Student: Which surface of the target does this binder cover?

Tutor: The target is an XRE-family helix-turn-helix transcriptional regulator from Chryseobacterium, possibly just one domain of it. The three-helix minibinder covers a charged and aromatic patch near the middle of its sequence and one face of a later helix. Every structure and ranking here reflects how a prediction sees the interface, and none is a laboratory measurement.

Student: Here are the sequences.

Target: MIKEKLQSTRTRKGFTQAQLAEVIHTTTPNYCRKEKGEVKISRDEWKKLADFLEVFFEDIYEEDDAKVNINTENQTGDNIGNYYNYSIHQEMLKHIMDYVNLLKVENDKLKEKITTP

Starting binder: SMLERNIEELERLTRRVAERFAGDPKLRKFARMSMNVVLDAREGDEGARRFLEMYIEVARYVLENA

Backbone model:
């Protein structure tokens, strides 16, 4: 079935099918088939599309029809190892903590100005 | 269970970050990554499940200090 959430979000954000095809490293015709529900979109591809579109995974994700998943067994090796690399997540969380500490310093300076008689 | 509570807590915190900091690209990206952890943990991904508490602590820090 057509991936209506993905199509609607892509169109609303002003992106072409060719641009999203590049995001997941496929051809434009193949992406078009993925968007129509004729070719499977992998979980990794959904995450890459959601990140590029700057939306949550659930905002675009739609399950495939069972008939579309002819090669589902070939994707069982794409699991927890690649996405949850500890170094990548730890670095991102550290960068968020550092960023928030900078905001806290700037926020404390604003509080000082507001509370000064 | 502890697992279900952590998943629900992280989802709750993540949605608050996304709402409060909708104008901040770095915090929006954090919220997207955090929601991926929530969804993957629900699906049984053990890697995601091991990150739940770390993401909860960072999300709380963001809400308290940003």
């Amino acid at each position: 079935m057509i991936k209506e959430k993905l199509q609607s979000t892509r169109t609303r954000k002003g992106f072409t099918q060719a641009q999203l095809a590049e995001v997941i490293h496929t051809t434009t015709p193949n992406y078009c088939r993925k968007e129509k529900g004729e070719v499977k979109i992998s979980r990794d591809e959904w995450k890459k599309l959601a990140d590029f579109l700057e939306v949550f995974f659930e905002d675009i994700y739609e399950e495939d029809d069972a008939k579309v998943n002819i090669n589902t067994e070939n994707q069982t090796g794409d699991n927890i190892g690649n996405y949850y690399n500890y170094s990548i997540h730890q670095e991102m969380l550290k960068h968020i903590m550092d960023y928030v500490n900078l905001l806290k310093v700037e926020n404390d300076k604003l509080k000082e100005k507001i509370t000064t008689p | 269970s502890m697992l279900e509570r952590n998943i629900e807590e992280l989802e709750r915190l993540t949605r608050r970050v996304a709402e409060r900091f909708a104008g901040d690209p770095k915090l929006r990206k954090f919220a997207r990554m955090s929601m991926n952890v929530v969804l993957d943990a629900r699906e049984g991904d053990e890697g995601a499940r091991r990150f739940l508490e770390m993401y909860i602590e960072v999300a709380r820090y963001v809400l308290e200090n940003a």

With this binder as the reference, how does R32E with N36L fare?

Tutor: It ranks far worse. Binder Arg32 normally forms a salt bridge with target Asp51, and binder Asn36 makes a backbone hydrogen bond to target Tyr84. The mutant has no reliable pose. Glutamate could repel that aspartate, but either substitution may be responsible.

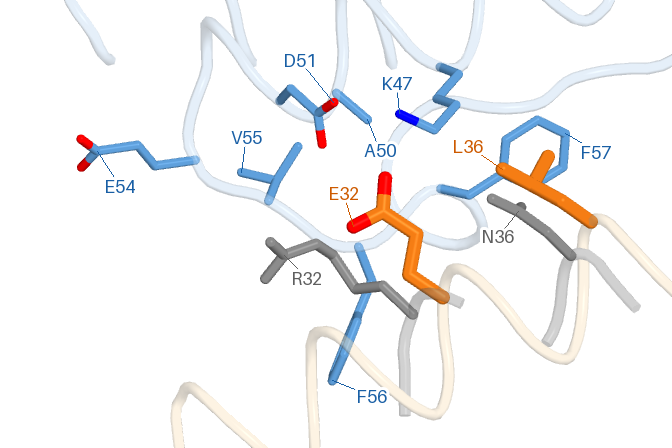
R32E and N36L near target Lys47, Asp51 and Phe56, with old side chains gray, new ones orange and target residues blue. Each close-up shows one of several predicted models, with close polar atoms joined by dashes; the discussion ignores those that don't recur across predictions.

Student: What about D40F with A66P?

Tutor: That also ranks far worse, and its placement is uncertain. Binder Asp40 pairs with target Arg43 and Lys47 and hydrogen-bonds to Tyr84, none of which a phenylalanine side chain can do. Proline may also disturb binder position 66, which rests on target Val100.

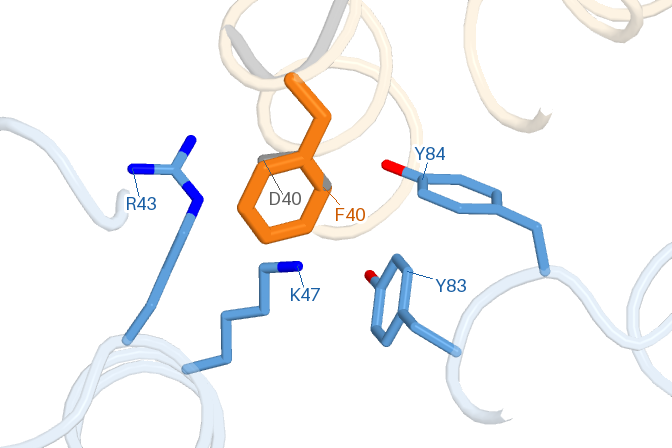
D40F laid onto the earlier pose, near target Arg43, Lys47 and Tyr84.

Student: And A18L with N36T?

Tutor: This mutant ranks worse, without a dependable pose. Binder Ala18 sits against target Phe56, where leucine may not fit, while branched threonine could upset the binder's backbone bond to target Tyr84.

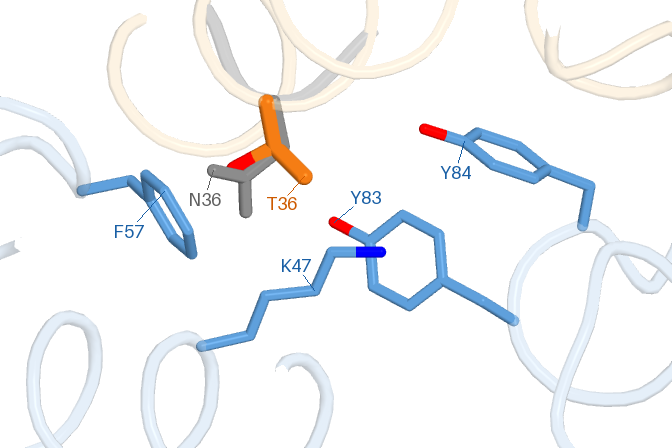
N36T laid onto the earlier pose, near target Lys47 and Tyr84.

Student: How does D45A with Y55W do?

Tutor: Far worse than the reference. Binder loop residue Asp45 touches target Tyr84, and binder Tyr55 hydrogen-bonds to target His89 while lying against Met92 and Leu93. Tryptophan is bulkier and lacks the hydroxyl, which may help explain why no clear pose emerges.

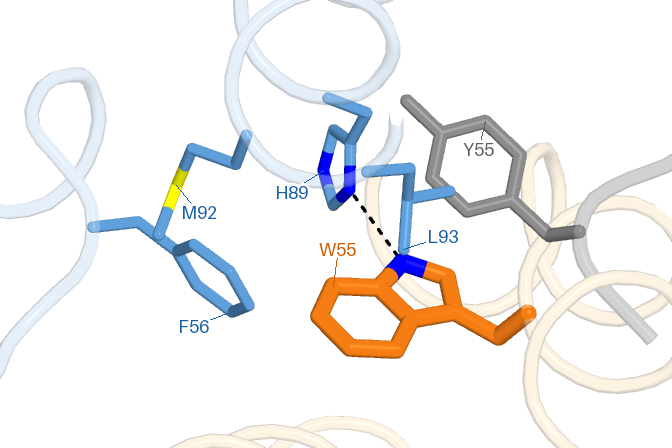
Y55W near target His89, Met92 and Leu93.

Student: What happens with R28G and L39V?

Tutor: The pair ranks better and becomes the reference. Binder Arg28 only grazes target Glu54, so glycine gives up little, and valine still meets target Phe57. Elsewhere, binder Glu43 gains a salt bridge with target Arg43, and binder Asn65 a hydrogen bond to target Lys104. A small adjustment in fit could explain these.

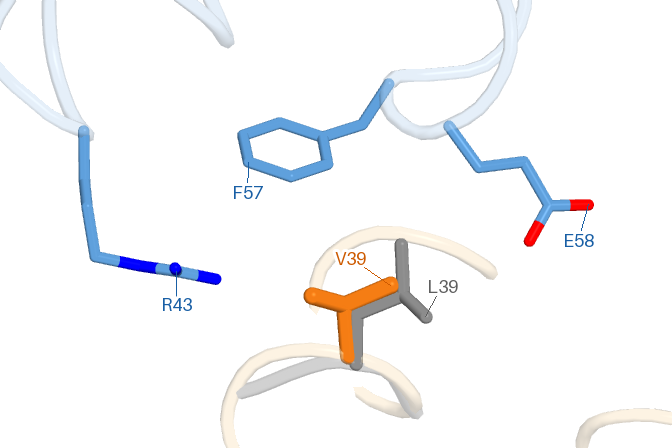
L39V near target Arg43, Phe57 and Glu58.

Student: Suppose we add D45E and Y55I.

Tutor: The design then ranks far worse, with no trustworthy pose. Isoleucine cannot supply tyrosine's hydrogen bond to target His89, though lengthening the binder's loop side chain beside target Tyr84 may matter too.

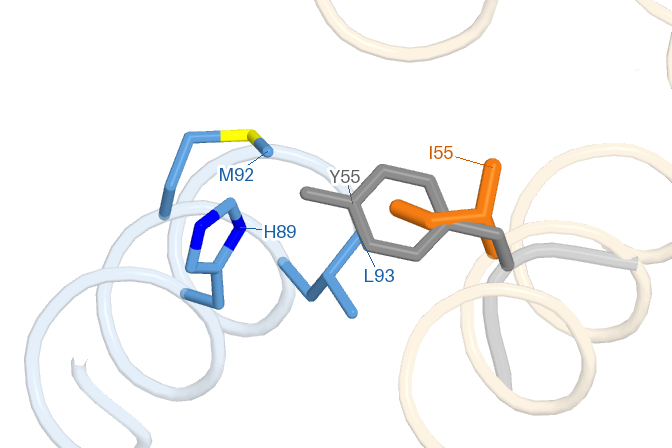
Y55I laid onto the earlier pose, near target His89, Met92 and Leu93.

Student: What about L27Q with F51M?

Tutor: It ranks far worse. Binder Gln27 still touches target Tyr99, and binder Met51 adds target Tyr84 to its neighbors Tyr86 and His89. However, binder Phe30 and Tyr55 lose target Met92, and the binder's Glu43 salt bridge disappears. Polar glutamine may suit the greasy helix face poorly.

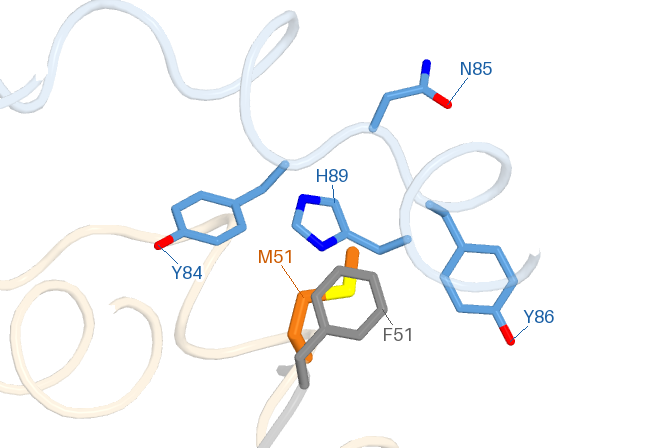
F51M near target Tyr84, Tyr86 and His89.

Student: And L27F with M54E?

Tutor: This one ranks better, and both substitutions carry forward. Where leucine reaches only target Tyr99, binder Phe27 also covers Ile96, Val100 and Leu103. Binder Glu54 keeps methionine's contact with target Leu93. Broader hydrophobic packing by the ring is a plausible cause, though it is not tested alone.

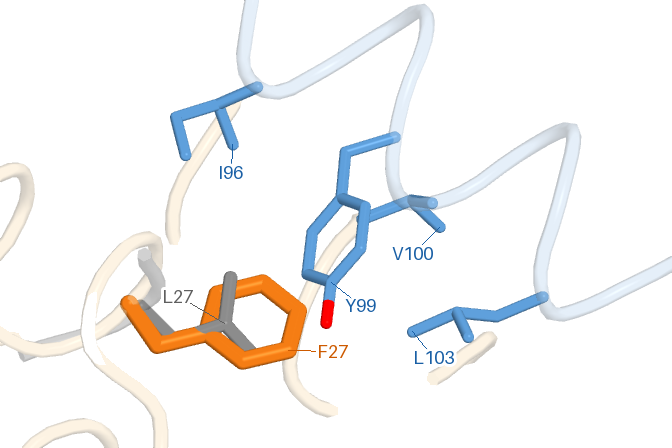
L27F near target Ile96, Tyr99, Val100 and Leu103.

Student: How do A18W and R32Y compare?

Tutor: Together they rank far worse. Binder Trp18 still meets target Phe56. Binder Tyr32, though, trades the salt bridge with target Asp51 for a hydrogen bond and loses arginine's packing along target Glu54, Val55 and Phe56. A neutral ring seems a poor replacement for a long, charged chain.

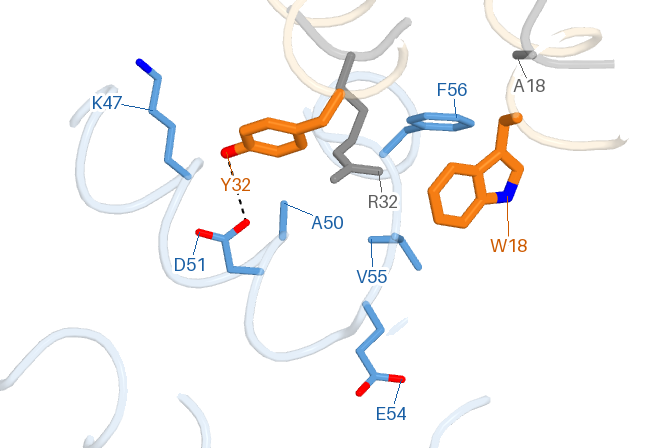
R32Y and A18W near target Asp51, Val55 and Phe56.

Student: What does G47R with Y61E do?

Tutor: It ranks far worse. Binder Arg47 merely brushes target Tyr84. Binder Glu61 gains a salt bridge with target Lys104 but gives up tyrosine's contacts with Val100 and Asn101, and binder Asp24 loses target Tyr99. The new charge pair apparently cannot offset those losses.

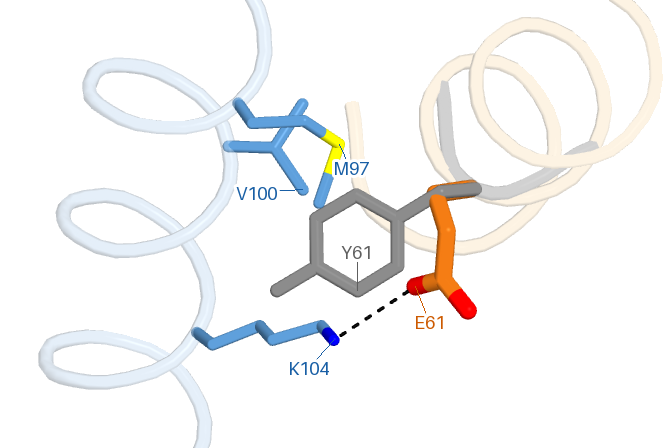
Y61E near target Met97, Val100 and Lys104, with the old binder laid onto the new pose.

Student: What about V17I, E43D and F51M together?

Tutor: They rank better, giving a new reference. Binder Glu43 only skims target Arg43 in the outgoing reference, whereas the shorter Asp43 forms a salt bridge. Binder Met51 exchanges target Gln90 and Leu93 for Tyr84, and binder Ile17 makes no lasting target contact. F51M also appears in a mutant that ranks far worse, so its effect seems to depend on its companions.

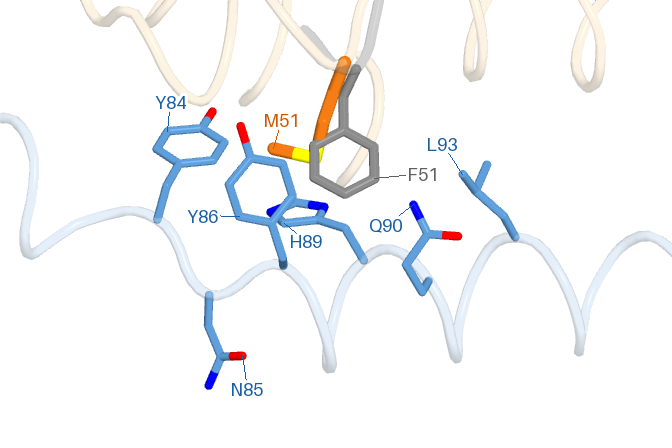
F51M near target Tyr84, Tyr86, His89, Gln90 and Leu93.

Student: And K29E with D43R?

Tutor: Far worse is how that pair ranks. Binder position 29 loses its salt bridge with target Asp51, and the binder's new arginine faces target Arg43, positive against positive. Binder Asp40 and Asp45 also lose target Tyr84. Both reversals probably work against the local charges.

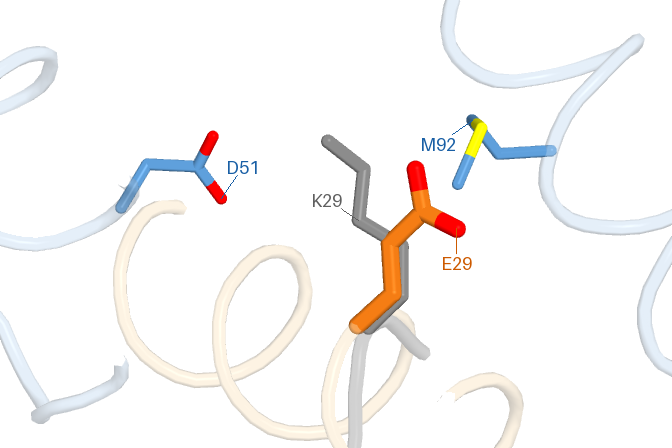
K29E near target Asp51 and Met92.

Student: How does T14W with V37Y fare?

Tutor: It ranks far worse and cannot be placed with confidence. Binder Thr14 lies against target Phe56, and binder Val37 against target Tyr84. Large rings may crowd these spots.

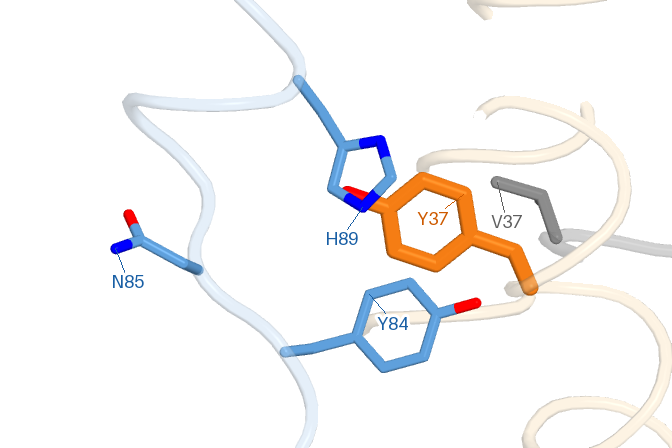
V37Y laid onto the earlier pose, near target Tyr84 and His89.

Student: What about D24S, K26P and E54I?

Tutor: The trio ranks far worse. Binder Ser24 loses aspartate's hydrogen bond to target Tyr99, and binder Pro26 keeps that tyrosine but loses His95. Binder Ile54 still touches target Leu93 but cannot make the hydrogen bond to Gln90 that glutamate has in the reference. The losses may add up.

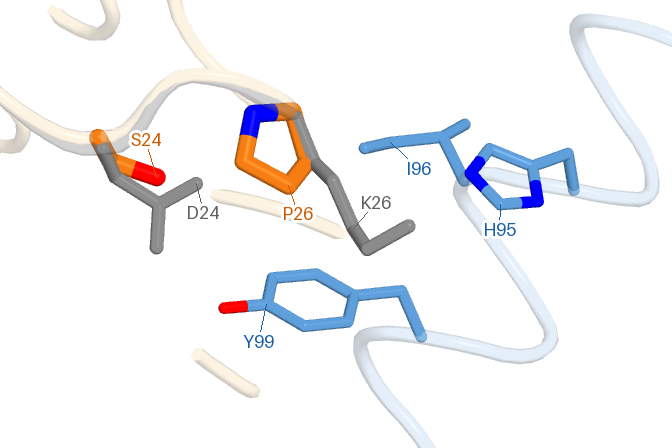
K26P and D24S near target His95, Ile96 and Tyr99.

Student: And A31M with E54F?

Tutor: Again the mutant ranks far worse, with no convincing pose. Binder Ala31 sits against target Phe56, perhaps leaving little room for methionine, and phenylalanine cannot hydrogen-bond to target Gln90.

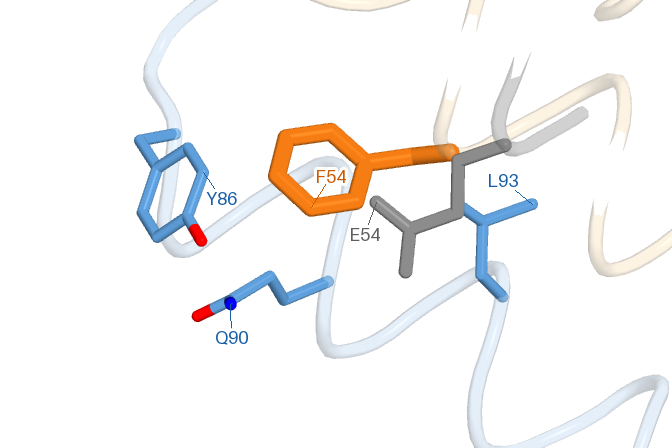
E54F near target Tyr86, Gln90 and Leu93.

Student: What comes of A18N with Y55K?

Tutor: It ranks far worse, and the pose is unresolved. Asparagine brings a polar group to target Phe56, while lysine replaces the binder's ring at target His89 and Leu93. All the replacements tried for binder Ala18 or Tyr55 rank worse, though always with another substitution.

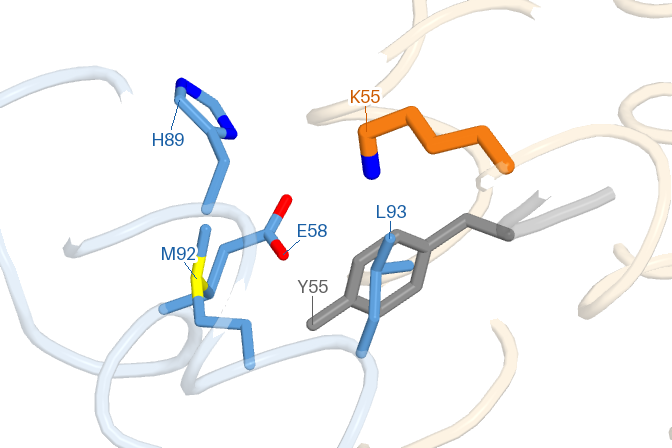
Y55K near target His89, Met92 and Leu93.

Student: How about R32Q, V37S and E54N?

Tutor: These rank far worse. Binder Gln32 has no stable target contact, and binder Ser37 and Asn54 only graze the target. The binder shifts, so its Arg15 loses the salt bridge with target Glu58 and its Ala18 leaves target Phe56. The arginine at position 32 may help hold the pose.

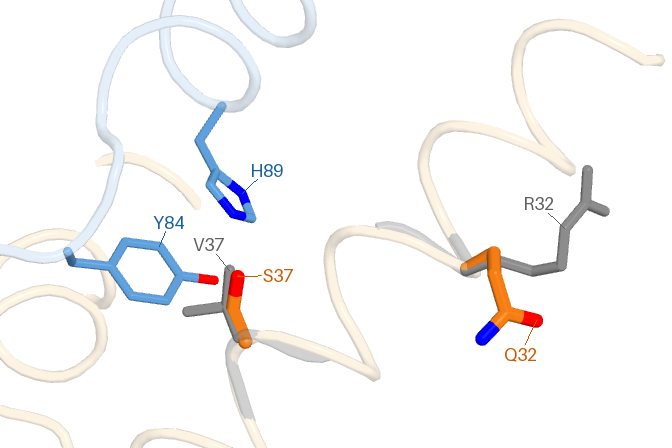
R32Q and V37S with target Tyr84 and His89, the old binder laid onto the new pose.

Student: And K26L with V37W?

Tutor: That mutant ranks far worse and lacks a credible pose. Binder Lys26 lies along target His95 and Tyr99, which shorter leucine may cover less well. Tyrosine, serine and now tryptophan at binder position 37 all accompany a worse rank, suggesting that valine's modest, greasy shape suits target Tyr84.

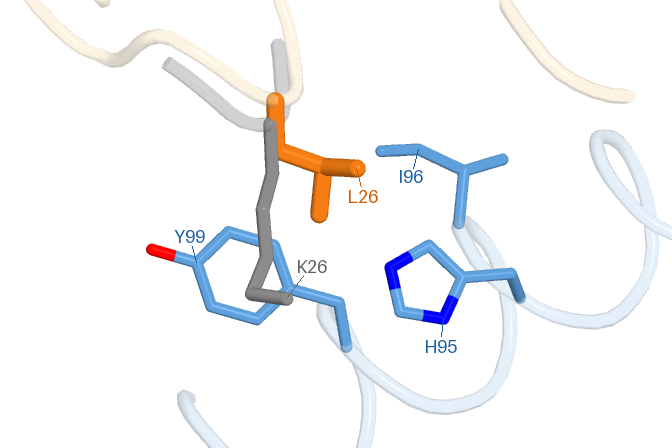
K26L laid onto the earlier pose, near target His95, Ile96 and Tyr99.

Student: What about R32V with A48V?

Tutor: It ranks far worse. Binder Val32 touches target Asp51 but cannot form a salt bridge. Binder Val48 loses alanine's contact with target Tyr84, and binder Asp40 loses both that tyrosine and target Arg43. Both regions appear disturbed, so the blame cannot be divided.

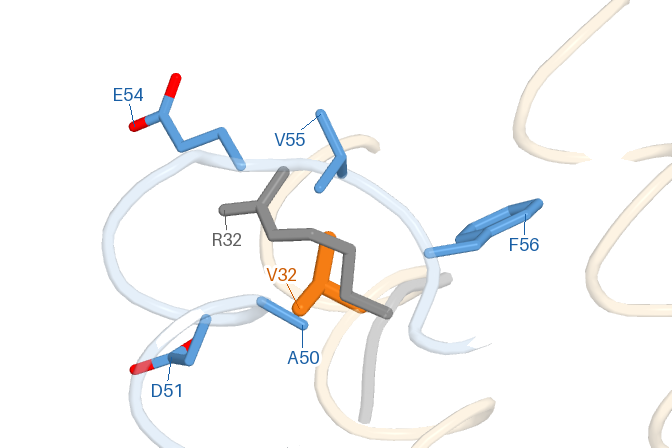
R32V near target Asp51, Glu54, Val55 and Phe56.

Student: Which design is best overall?

Tutor: The one carrying V17I, L27F, R28G, L39V, E43D, F51M and M54E. It ranks far better than the start, and its predicted interface is confident.

Final binder: SMLERNIEELERLTRRIAERFAGDPKFGKFARMSMNVVVDARDGDEGARRMLEEYIEVARYVLENA

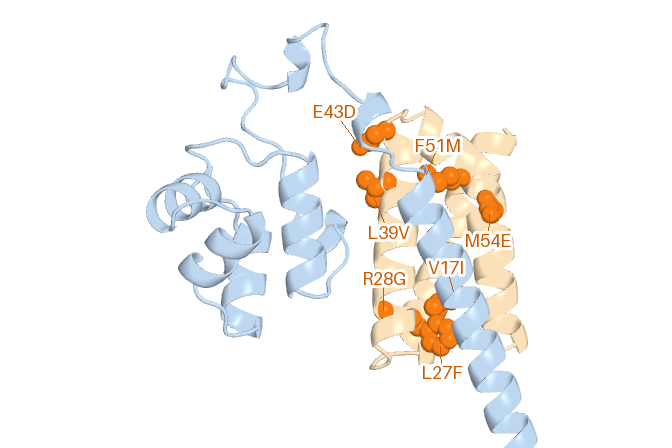
The final complex, with the target pale blue, the binder pale orange and side chains that differ from the start as orange spheres.

Student: So what does this target want from a binder?

Tutor: The predictions favor matched charges on the middle patch: binder Arg32 and Lys29 for target Asp51, binder Asp40 and Asp43 for target Arg43, and binder Arg15 for target Glu58. They favor compact binder side chains at 14, 18 and 31 around target Phe56, and at 37 and 48 around target Tyr84. Along the target's later helix they favor aromatic binder residues, Phe27, Phe30, Tyr55 and Tyr61, with hydrogen bonds from binder Asp24 to target Tyr99 and binder Glu54 to target Gln90.

They disfavor reversing those charges, crowding the compact positions, and replacing binder Arg32, Tyr55 or Tyr61. Because the substitutions come in groups, each single-position preference remains an inference.